How does an antibody grip a helical surface where greasy side chains lie among charged ones? It has to cover leucine and tyrosine without stranding nearby lysine, arginine and acidic groups away from water. That is the problem posed by this site on a putative hemerythrin-like metal-binding domain-containing protein from Alphaproteobacteria.

Target sequence: MTRLKWKDEYSVGDGEIDRQHQNLFSLIDRLEDHDLDASALAITFDKLDLYVGEHFADEEEKLIACNYDDLDAHIRQHNEFRDWLNTAKESFKSANEANMSIGSNVHDFLRDWLLSHILTADQAYKDWINK

Starting antibody Fv: VH: EVKLLESGGGLVKPGGSLKLSCTASGIRVELYIMSWVRQIPEKRLEWVASITQDGSTDYPDSVAGRFTISRDNVRNILYLQMSSLRSEDTALYYCARGFDFDYWGQGTLVTVSS VL: DIVMTQAAFSNPVTLGTSASISCRSTKSLLESNGDGDLYWYLQKPGQSPQLLIYQVSKLASGVPNRFSSSGSGTDFTLRISRVEAEDVGVYYCAQQVGLSITFGGGTKLEIK

Co-folded model of the target and the binder:
């Protein structure tokens, strides 16, 4: 599995948010780590959920502070991701016969969603938070 | 700006109880993992409690069953209820934000002495 | 039980030179089943601790790039190139497993 290499074009101009984005990709990449057993994968899901929650909170606070005009749509995208992530966590935990590694489809979806969000929705706020 | 301000420390006798508060501004406490960490004079930092966004809590064995972390989301306050206090609980108590403990308050001093 | 061991004092350094601070854990980060992480905190005189390093080697926001950290397993090292007067303080390593975190005893940076 090829890890996402950070590119300058992914930056939203805020150093802390940019580092948080890079950390989230690292956690997503661990979901396909072949050395992790089912217990470690469950823990990695829980860590990802906690980091995503804090990252979205930080980002939304910055958007509130600058009166970003598309805040509600941005929050809805965050909520949709959190809902999907929680569904994936619960499906993994409840599948006793499927105590197996996370499939590449789940990993690819999470990574692609986050990258698309950064390159579209997060880029849209870039000039608002960097004034 | 994130600010965390602890209060409620003081002198208490062994076996007594005390409730600490951490008043937050610039963030909502329910959106972050919130923790209490104590510092034994001059040296040691020791984690004593955490509460997650969904309300799950965790404690080290040294305080489990004696300390309870909680929060009031309306008033934006984190609490530490301490009971059955011992002399070894004497410390400066900080509240801290986040999985990475990226913001800390200034601490409130708890002294347990007969 | 996890024990994080640090020397109480660094080797004294001259301003503008490099310093290293070591940390050793009784529990390998590799044995944490994907759940472990390693942090460094700085407590300057009269201040609260501040986050310096997370995930073993990543700099927290606002931390100068003259700080770096490396290590794996049980042995970790914080390095400061070109030590400045503002770097004086106590450096704590910490290992997190789940929500549980264990701090080292702290290493005081000494400048001669």

All structures and effects on binding here are computed, not measured. Residues are numbered sequentially along each chain, not by an antibody scheme. Each design is built on the current lead and compared with it.

## Design 1: heavy-chain D58H

Heavy-chain Asp58, in CDR-H2, makes no lasting contact with the target. Can histidine there matter?

Prediction: D58H is expected to strengthen binding and becomes the current lead. His58 makes no lasting contact either, but elsewhere light-chain Asp37 gains a salt bridge to target Arg30, light-chain Leu99 meets target Leu50, and heavy-chain Asp100 hydrogen-bonds to target Asn23. The effect appears indirect, and the contacts do not reveal its cause.

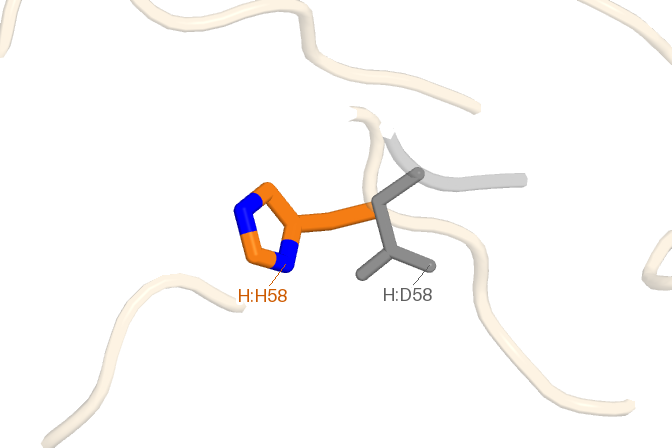
Heavy-chain D58H, with the old side chain gray and the new one orange; target residues, blue in these close-ups, are too distant to appear. In every panel, a dashed line is a polar contact in that particular model; only those that persist from model to model count as bonds in the text.

## Design 2: heavy-chain L31F

In CDR-H1, heavy-chain Leu31 rests against target Ala57. What happens with phenylalanine?

Prediction: Modelled binding weakens sharply, and Leu31 stays. The complex cannot be placed reliably, so the new contacts are unknown. A rigid ring may not fit where leucine meets the helix.

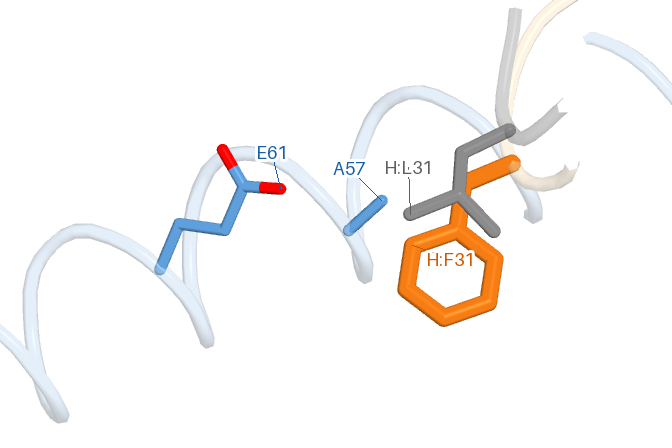
Heavy-chain L31F beside target Ala57 and Glu61.

## Design 3: heavy-chain I33V

Heavy-chain Ile33, also in CDR-H1, touches target Leu50 and hydrogen-bonds through its backbone to target Glu54. What does valine, one carbon smaller, do?

Prediction: This mutation is predicted to strengthen binding and is carried forward. Val33 keeps both contacts. Heavy-chain Asp102 no longer sits near the like-charged target Asp58, while heavy-chain Asp100 loses its bond to target Asn23. Perhaps the smaller side chain lets the interface settle with less repulsion.

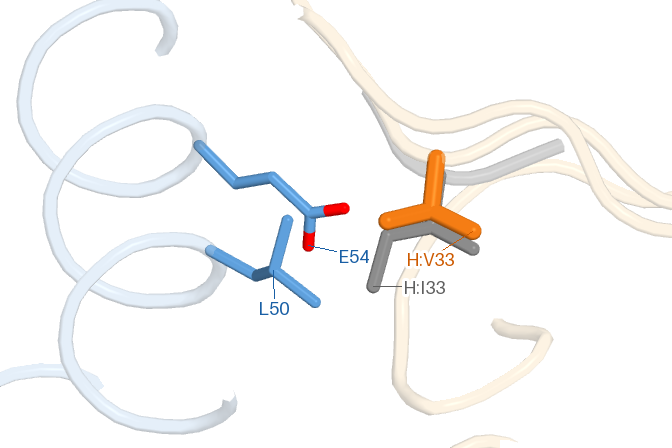
Heavy-chain I33V with target Leu50 and Glu54.

## Design 4: heavy-chain Q53Y

Heavy-chain Gln53, in CDR-H2, hydrogen-bonds to the backbone of target Leu50. How does tyrosine fare?

Prediction: Much weaker binding is expected, and the current lead stands. No dependable arrangement of the complex emerges. Tyrosine can donate a hydrogen bond, but its ring may be too bulky this near the helix.

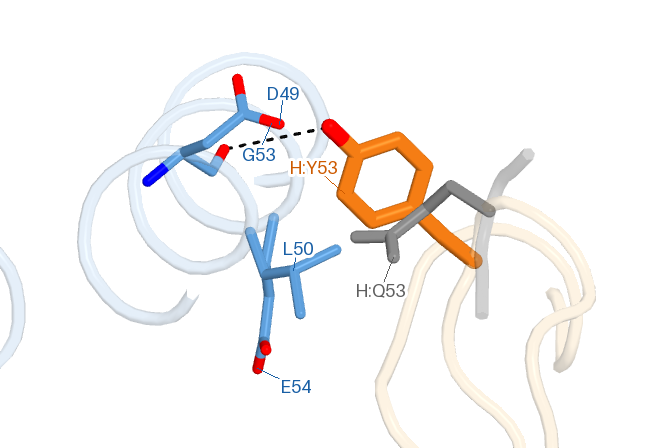
Heavy-chain Q53Y near target Asp49, Leu50, Gly53 and Glu54.

## Design 5: heavy-chain F99N

Heavy-chain Phe99, in CDR-H3, lies against target Lys47, Leu50 and Tyr51, with a backbone hydrogen bond to Glu54. What follows from a change to asparagine?

Prediction: F99N is predicted to weaken binding greatly and is dropped. The antibody's placement becomes uncertain. A small polar amide probably cannot replace a ring that covers so much nonpolar surface.

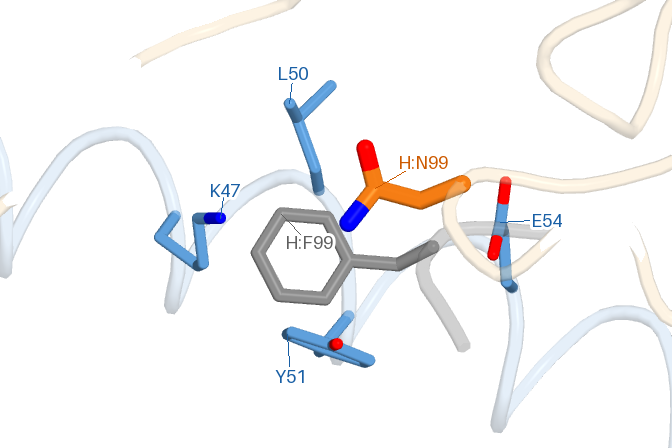
Heavy-chain F99N among target Lys47, Leu50, Tyr51 and Glu54.

## Design 6: light-chain V97Y

Light-chain Val97, in CDR-L3, makes a backbone hydrogen bond to target Lys47. What does tyrosine bring?

Prediction: Computed binding weakens, so valine remains. Tyr97 reaches target Ile43, and light-chain Glu31 gains a salt bridge to target Arg30. However, positions 96 and 97 of the light chain lose their backbone bonds to Lys47, and heavy-chain Phe99 leaves target Tyr51. The ring seems to buy its contact by disturbing others.

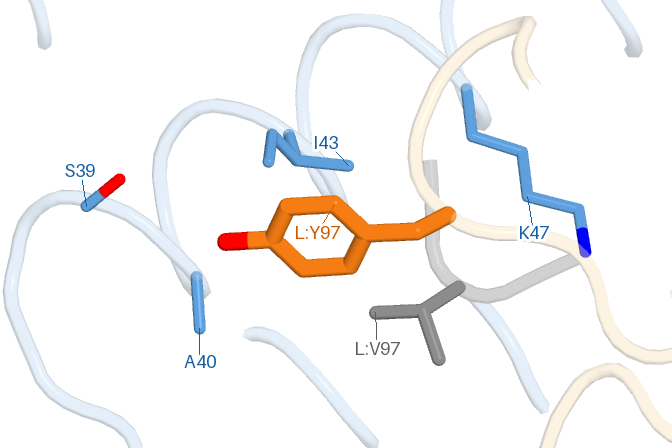
Light-chain V97Y near target Ala40, Ile43 and Lys47.

## Design 7: heavy-chain T52P

Heavy-chain Thr52, in CDR-H2, sits against target Leu50. What is the effect of proline?

Prediction: Proline is expected to weaken binding and is not kept. It only grazes Leu50, and CDR-L1 trades contacts at target Arg30 and Asp33 for others at Ala40 and Ile43. Its constrained backbone may reshape CDR-H2 and shift the antibody.

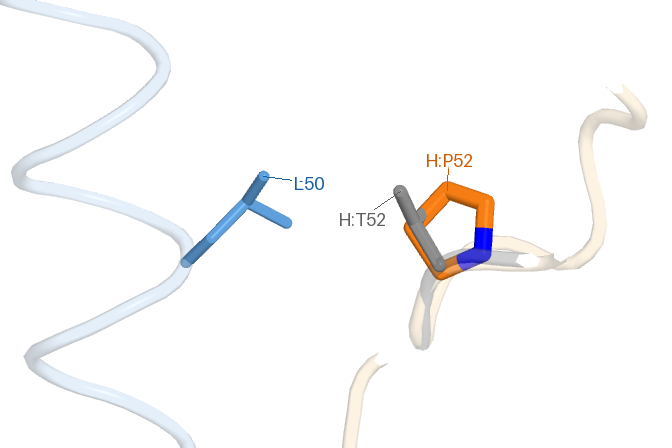
Heavy-chain T52P next to target Leu50.

## Design 8: light-chain N33H

In the current lead, light-chain Asn33 of CDR-L1 touches target Arg3. How does histidine compare?

Prediction: A large loss of binding strength is predicted, and Asn33 stays. His33 lies against target Ala40 instead. Its loop gains backbone bonds to target Arg30 and Lys47, but light-chain Glu31 leaves Arg30 and heavy-chain Phe99 loses target Tyr51. The larger ring may favor a poorer overall fit.

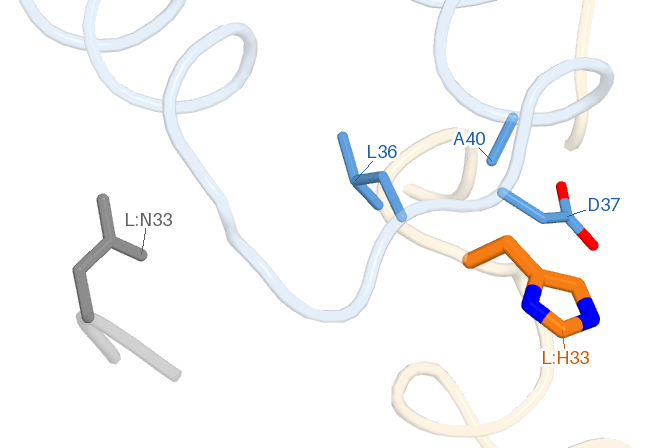
Light-chain N33H near target Leu36, Asp37 and Ala40, with the old binder laid onto the new pose.

## Design 9: heavy-chain Q53F

Return to heavy-chain Gln53 and its bond to the backbone of target Leu50. What about phenylalanine, which lacks tyrosine's hydroxyl?

Prediction: Q53F is also predicted to weaken binding severely and is set aside. Again the complex has no trustworthy geometry. Both aromatics behave alike, which points to the ring as the likely obstacle.

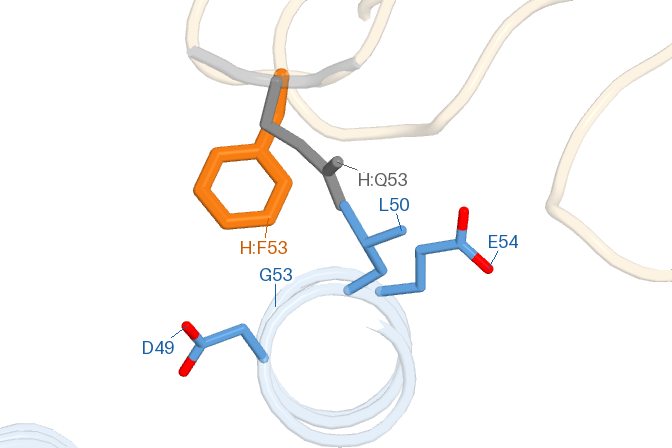
Heavy-chain Q53F, laid onto the earlier design's pose, near target Leu50, Gly53 and Glu54.

## Design 10: heavy-chain F101M and light-chain Y54I

Heavy-chain Phe101, in CDR-H3, has no persistent target contact, while light-chain Tyr54, in the framework, leans on target Arg19 and Asn23. What do methionine and isoleucine, respectively, do together?

Prediction: The pair strengthens modelled binding, and both mutations join the current lead. Met101 stays off the target, and Ile54 just brushes Arg19 and Asn23. On the light chain, Glu31 gains a salt bridge to target Arg30, and Lys58 settles against Asn23 as Gln55 loses its hydrogen bond there. Shedding bulk may help the loops adjust, but neither mutation can be credited alone.

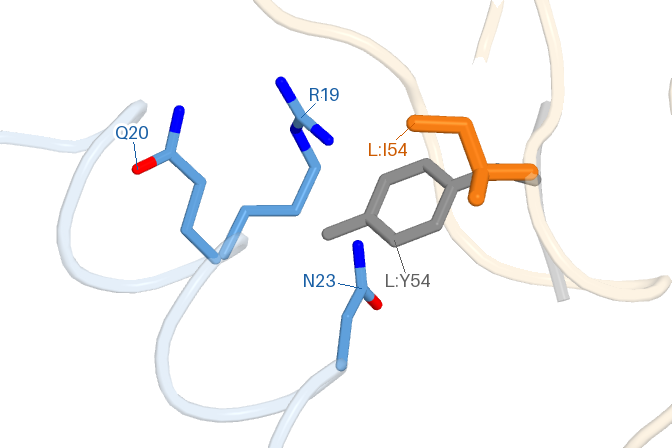
Light-chain Y54I with target Arg19, Gln20 and Asn23.

## Design 11: light-chain D37Y

Light-chain Asp37, in CDR-L1, forms salt bridges with target Arg30 and Lys47. How does tyrosine serve here?

Prediction: Binding is expected to be far weaker, so Asp37 is retained. Tyr37 lies against Lys47, but both salt bridges disappear. A neutral ring is probably a poor substitute for a carboxylate between two positive charges.

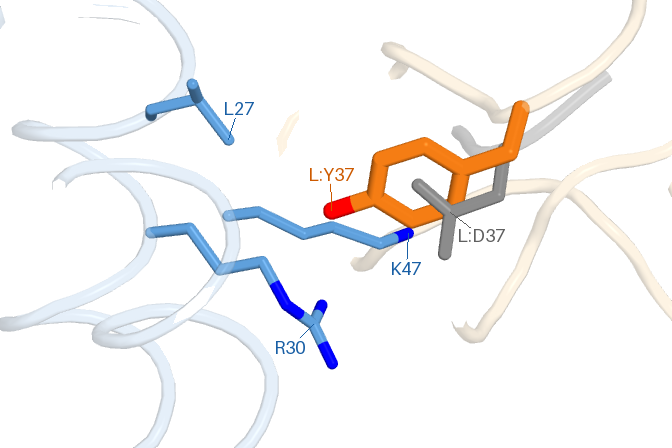
Light-chain D37Y with target Leu27, Arg30 and Lys47.

## Design 12: light-chain E31W

Light-chain Glu31, in CDR-L1, touches and forms a salt bridge with target Arg30, and sits near the like-charged target Asp33. What happens with tryptophan?

Prediction: E31W is predicted to strengthen binding and enters the current lead. Trp31 spreads across target Ser26, Leu27 and Arg30, while heavy-chain Asp100 and light-chain Tyr39 gain contacts with target Tyr51. Broader packing and relief from repulsion plausibly outweigh the lost salt bridge, especially as light-chain Asp37 still pairs with Arg30.

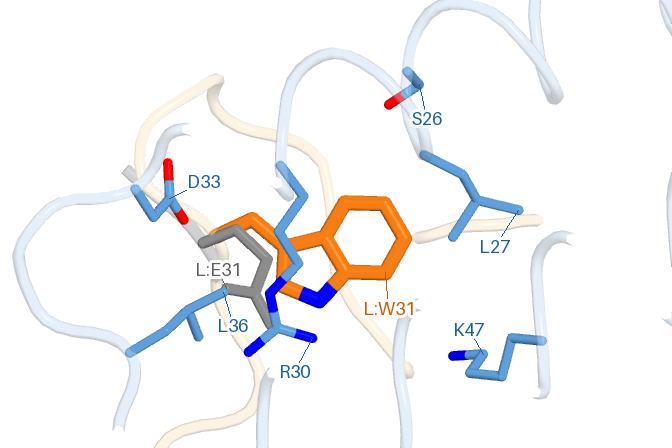
Light-chain E31W with target Ser26, Leu27, Arg30 and Asp33.

## Design 13: light-chain V97I

Light-chain Val97 now only skims target Ile43 and Lys47. Does isoleucine change anything?

Prediction: Computed binding is essentially unchanged, and valine stays. Ile97 makes a backbone hydrogen bond to Lys47, and light-chain Lys58 reaches target Gln22. There seems to be room for one more carbon, unlike tyrosine's ring, but little reward.

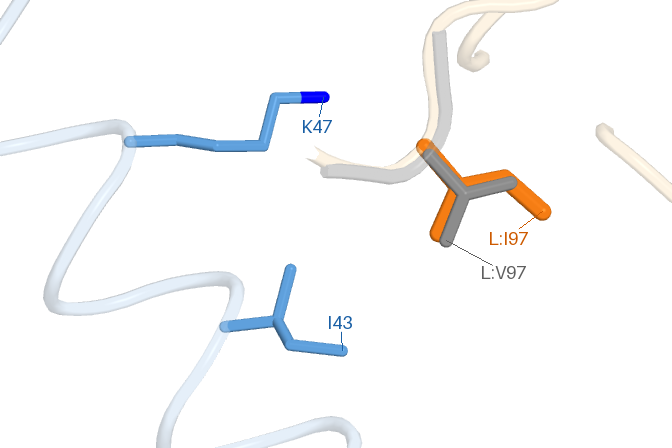
Light-chain V97I beside target Ile43 and Lys47.

## Design 14: heavy-chain Q53S

Heavy-chain Gln53 still bonds to the backbone of target Leu50. Where does serine leave us?

Prediction: Binding is expected to hold about level, so the current lead stands. Ser53 loses the bond and hardly reaches Leu50, while some light-chain hydrogen bonds shift. The Gln53 bond thus looks dispensable, supporting bulk as the aromatics' problem.

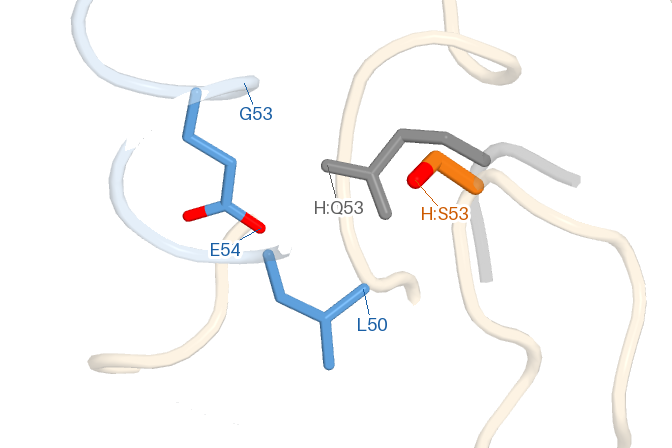
Heavy-chain Q53S near target Leu50, Gly53 and Glu54.

## Design 15: light-chain L99S

Light-chain Leu99, in CDR-L3, contacts target Leu50. What does a change to serine do?

Prediction: L99S makes little difference to modelled binding and is not adopted. Ser99 has no stable target contact. Heavy-chain Val33, Thr52 and Phe99 may already cover Leu50 well enough.

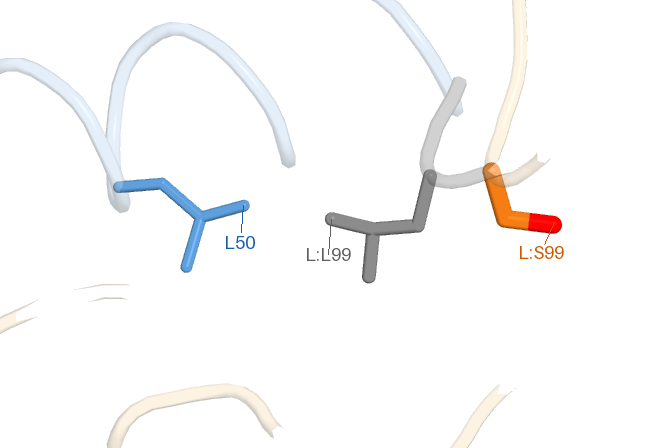
Light-chain L99S with target Leu50.

## What the target asks of a binder

The best design carries heavy-chain D58H, I33V and F101M with light-chain Y54I and E31W. It is predicted to bind far more strongly than the starting antibody, with a confidently modelled interface.

Final sequence: VH: EVKLLESGGGLVKPGGSLKLSCTASGIRVELYVMSWVRQIPEKRLEWVASITQDGSTHYPDSVAGRFTISRDNVRNILYLQMSSLRSEDTALYYCARGFDMDYWGQGTLVTVSS VL: DIVMTQAAFSNPVTLGTSASISCRSTKSLLWSNGDGDLYWYLQKPGQSPQLLIIQVSKLASGVPNRFSSSGSGTDFTLRISRVEAEDVGVYYCAQQVGLSITFGGGTKLEIK

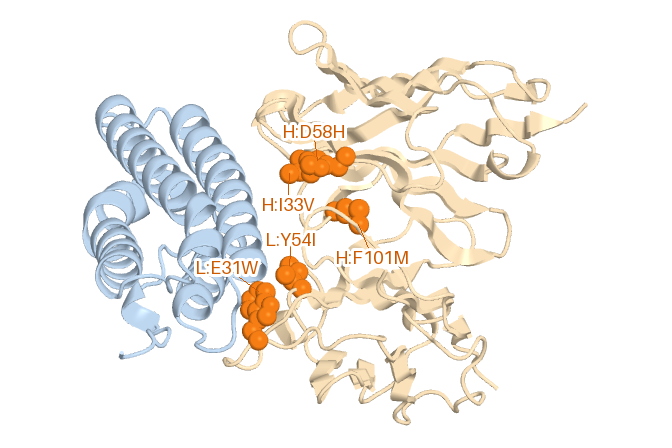
The final complex, with the target pale blue, the binder pale orange and side chains that differ from the start as orange spheres.

The predictions favor nonpolar cover over target Lys47, Leu50 and Tyr51, centered on the ring of heavy-chain Phe99. Around it, the heavy chain does best with compact side chains: Leu31 at target Ala57, and Val33 and Thr52 at Leu50. Polar partners complete this face, with heavy-chain Tyr32 and Arg97 engaging target Asp58, although neither is tested by mutation.

On the light chain, the predictions favor a broad aromatic at position 31, over target Ser26, Leu27 and Arg30, and a carboxylate at 37, between Arg30 and Lys47. Position 33 suits a small amide, which in the best design hydrogen-bonds to target Ser26 and Asp29. Heavy-chain position 53 tolerates serine, and light-chain positions 97 and 99 tolerate isoleucine and serine, respectively.

The predictions argue against aromatic rings at heavy-chain positions 31 and 53 and light-chain positions 33, 37 and 97, against proline at heavy-chain 52, and against trading heavy-chain Phe99 for a small polar residue.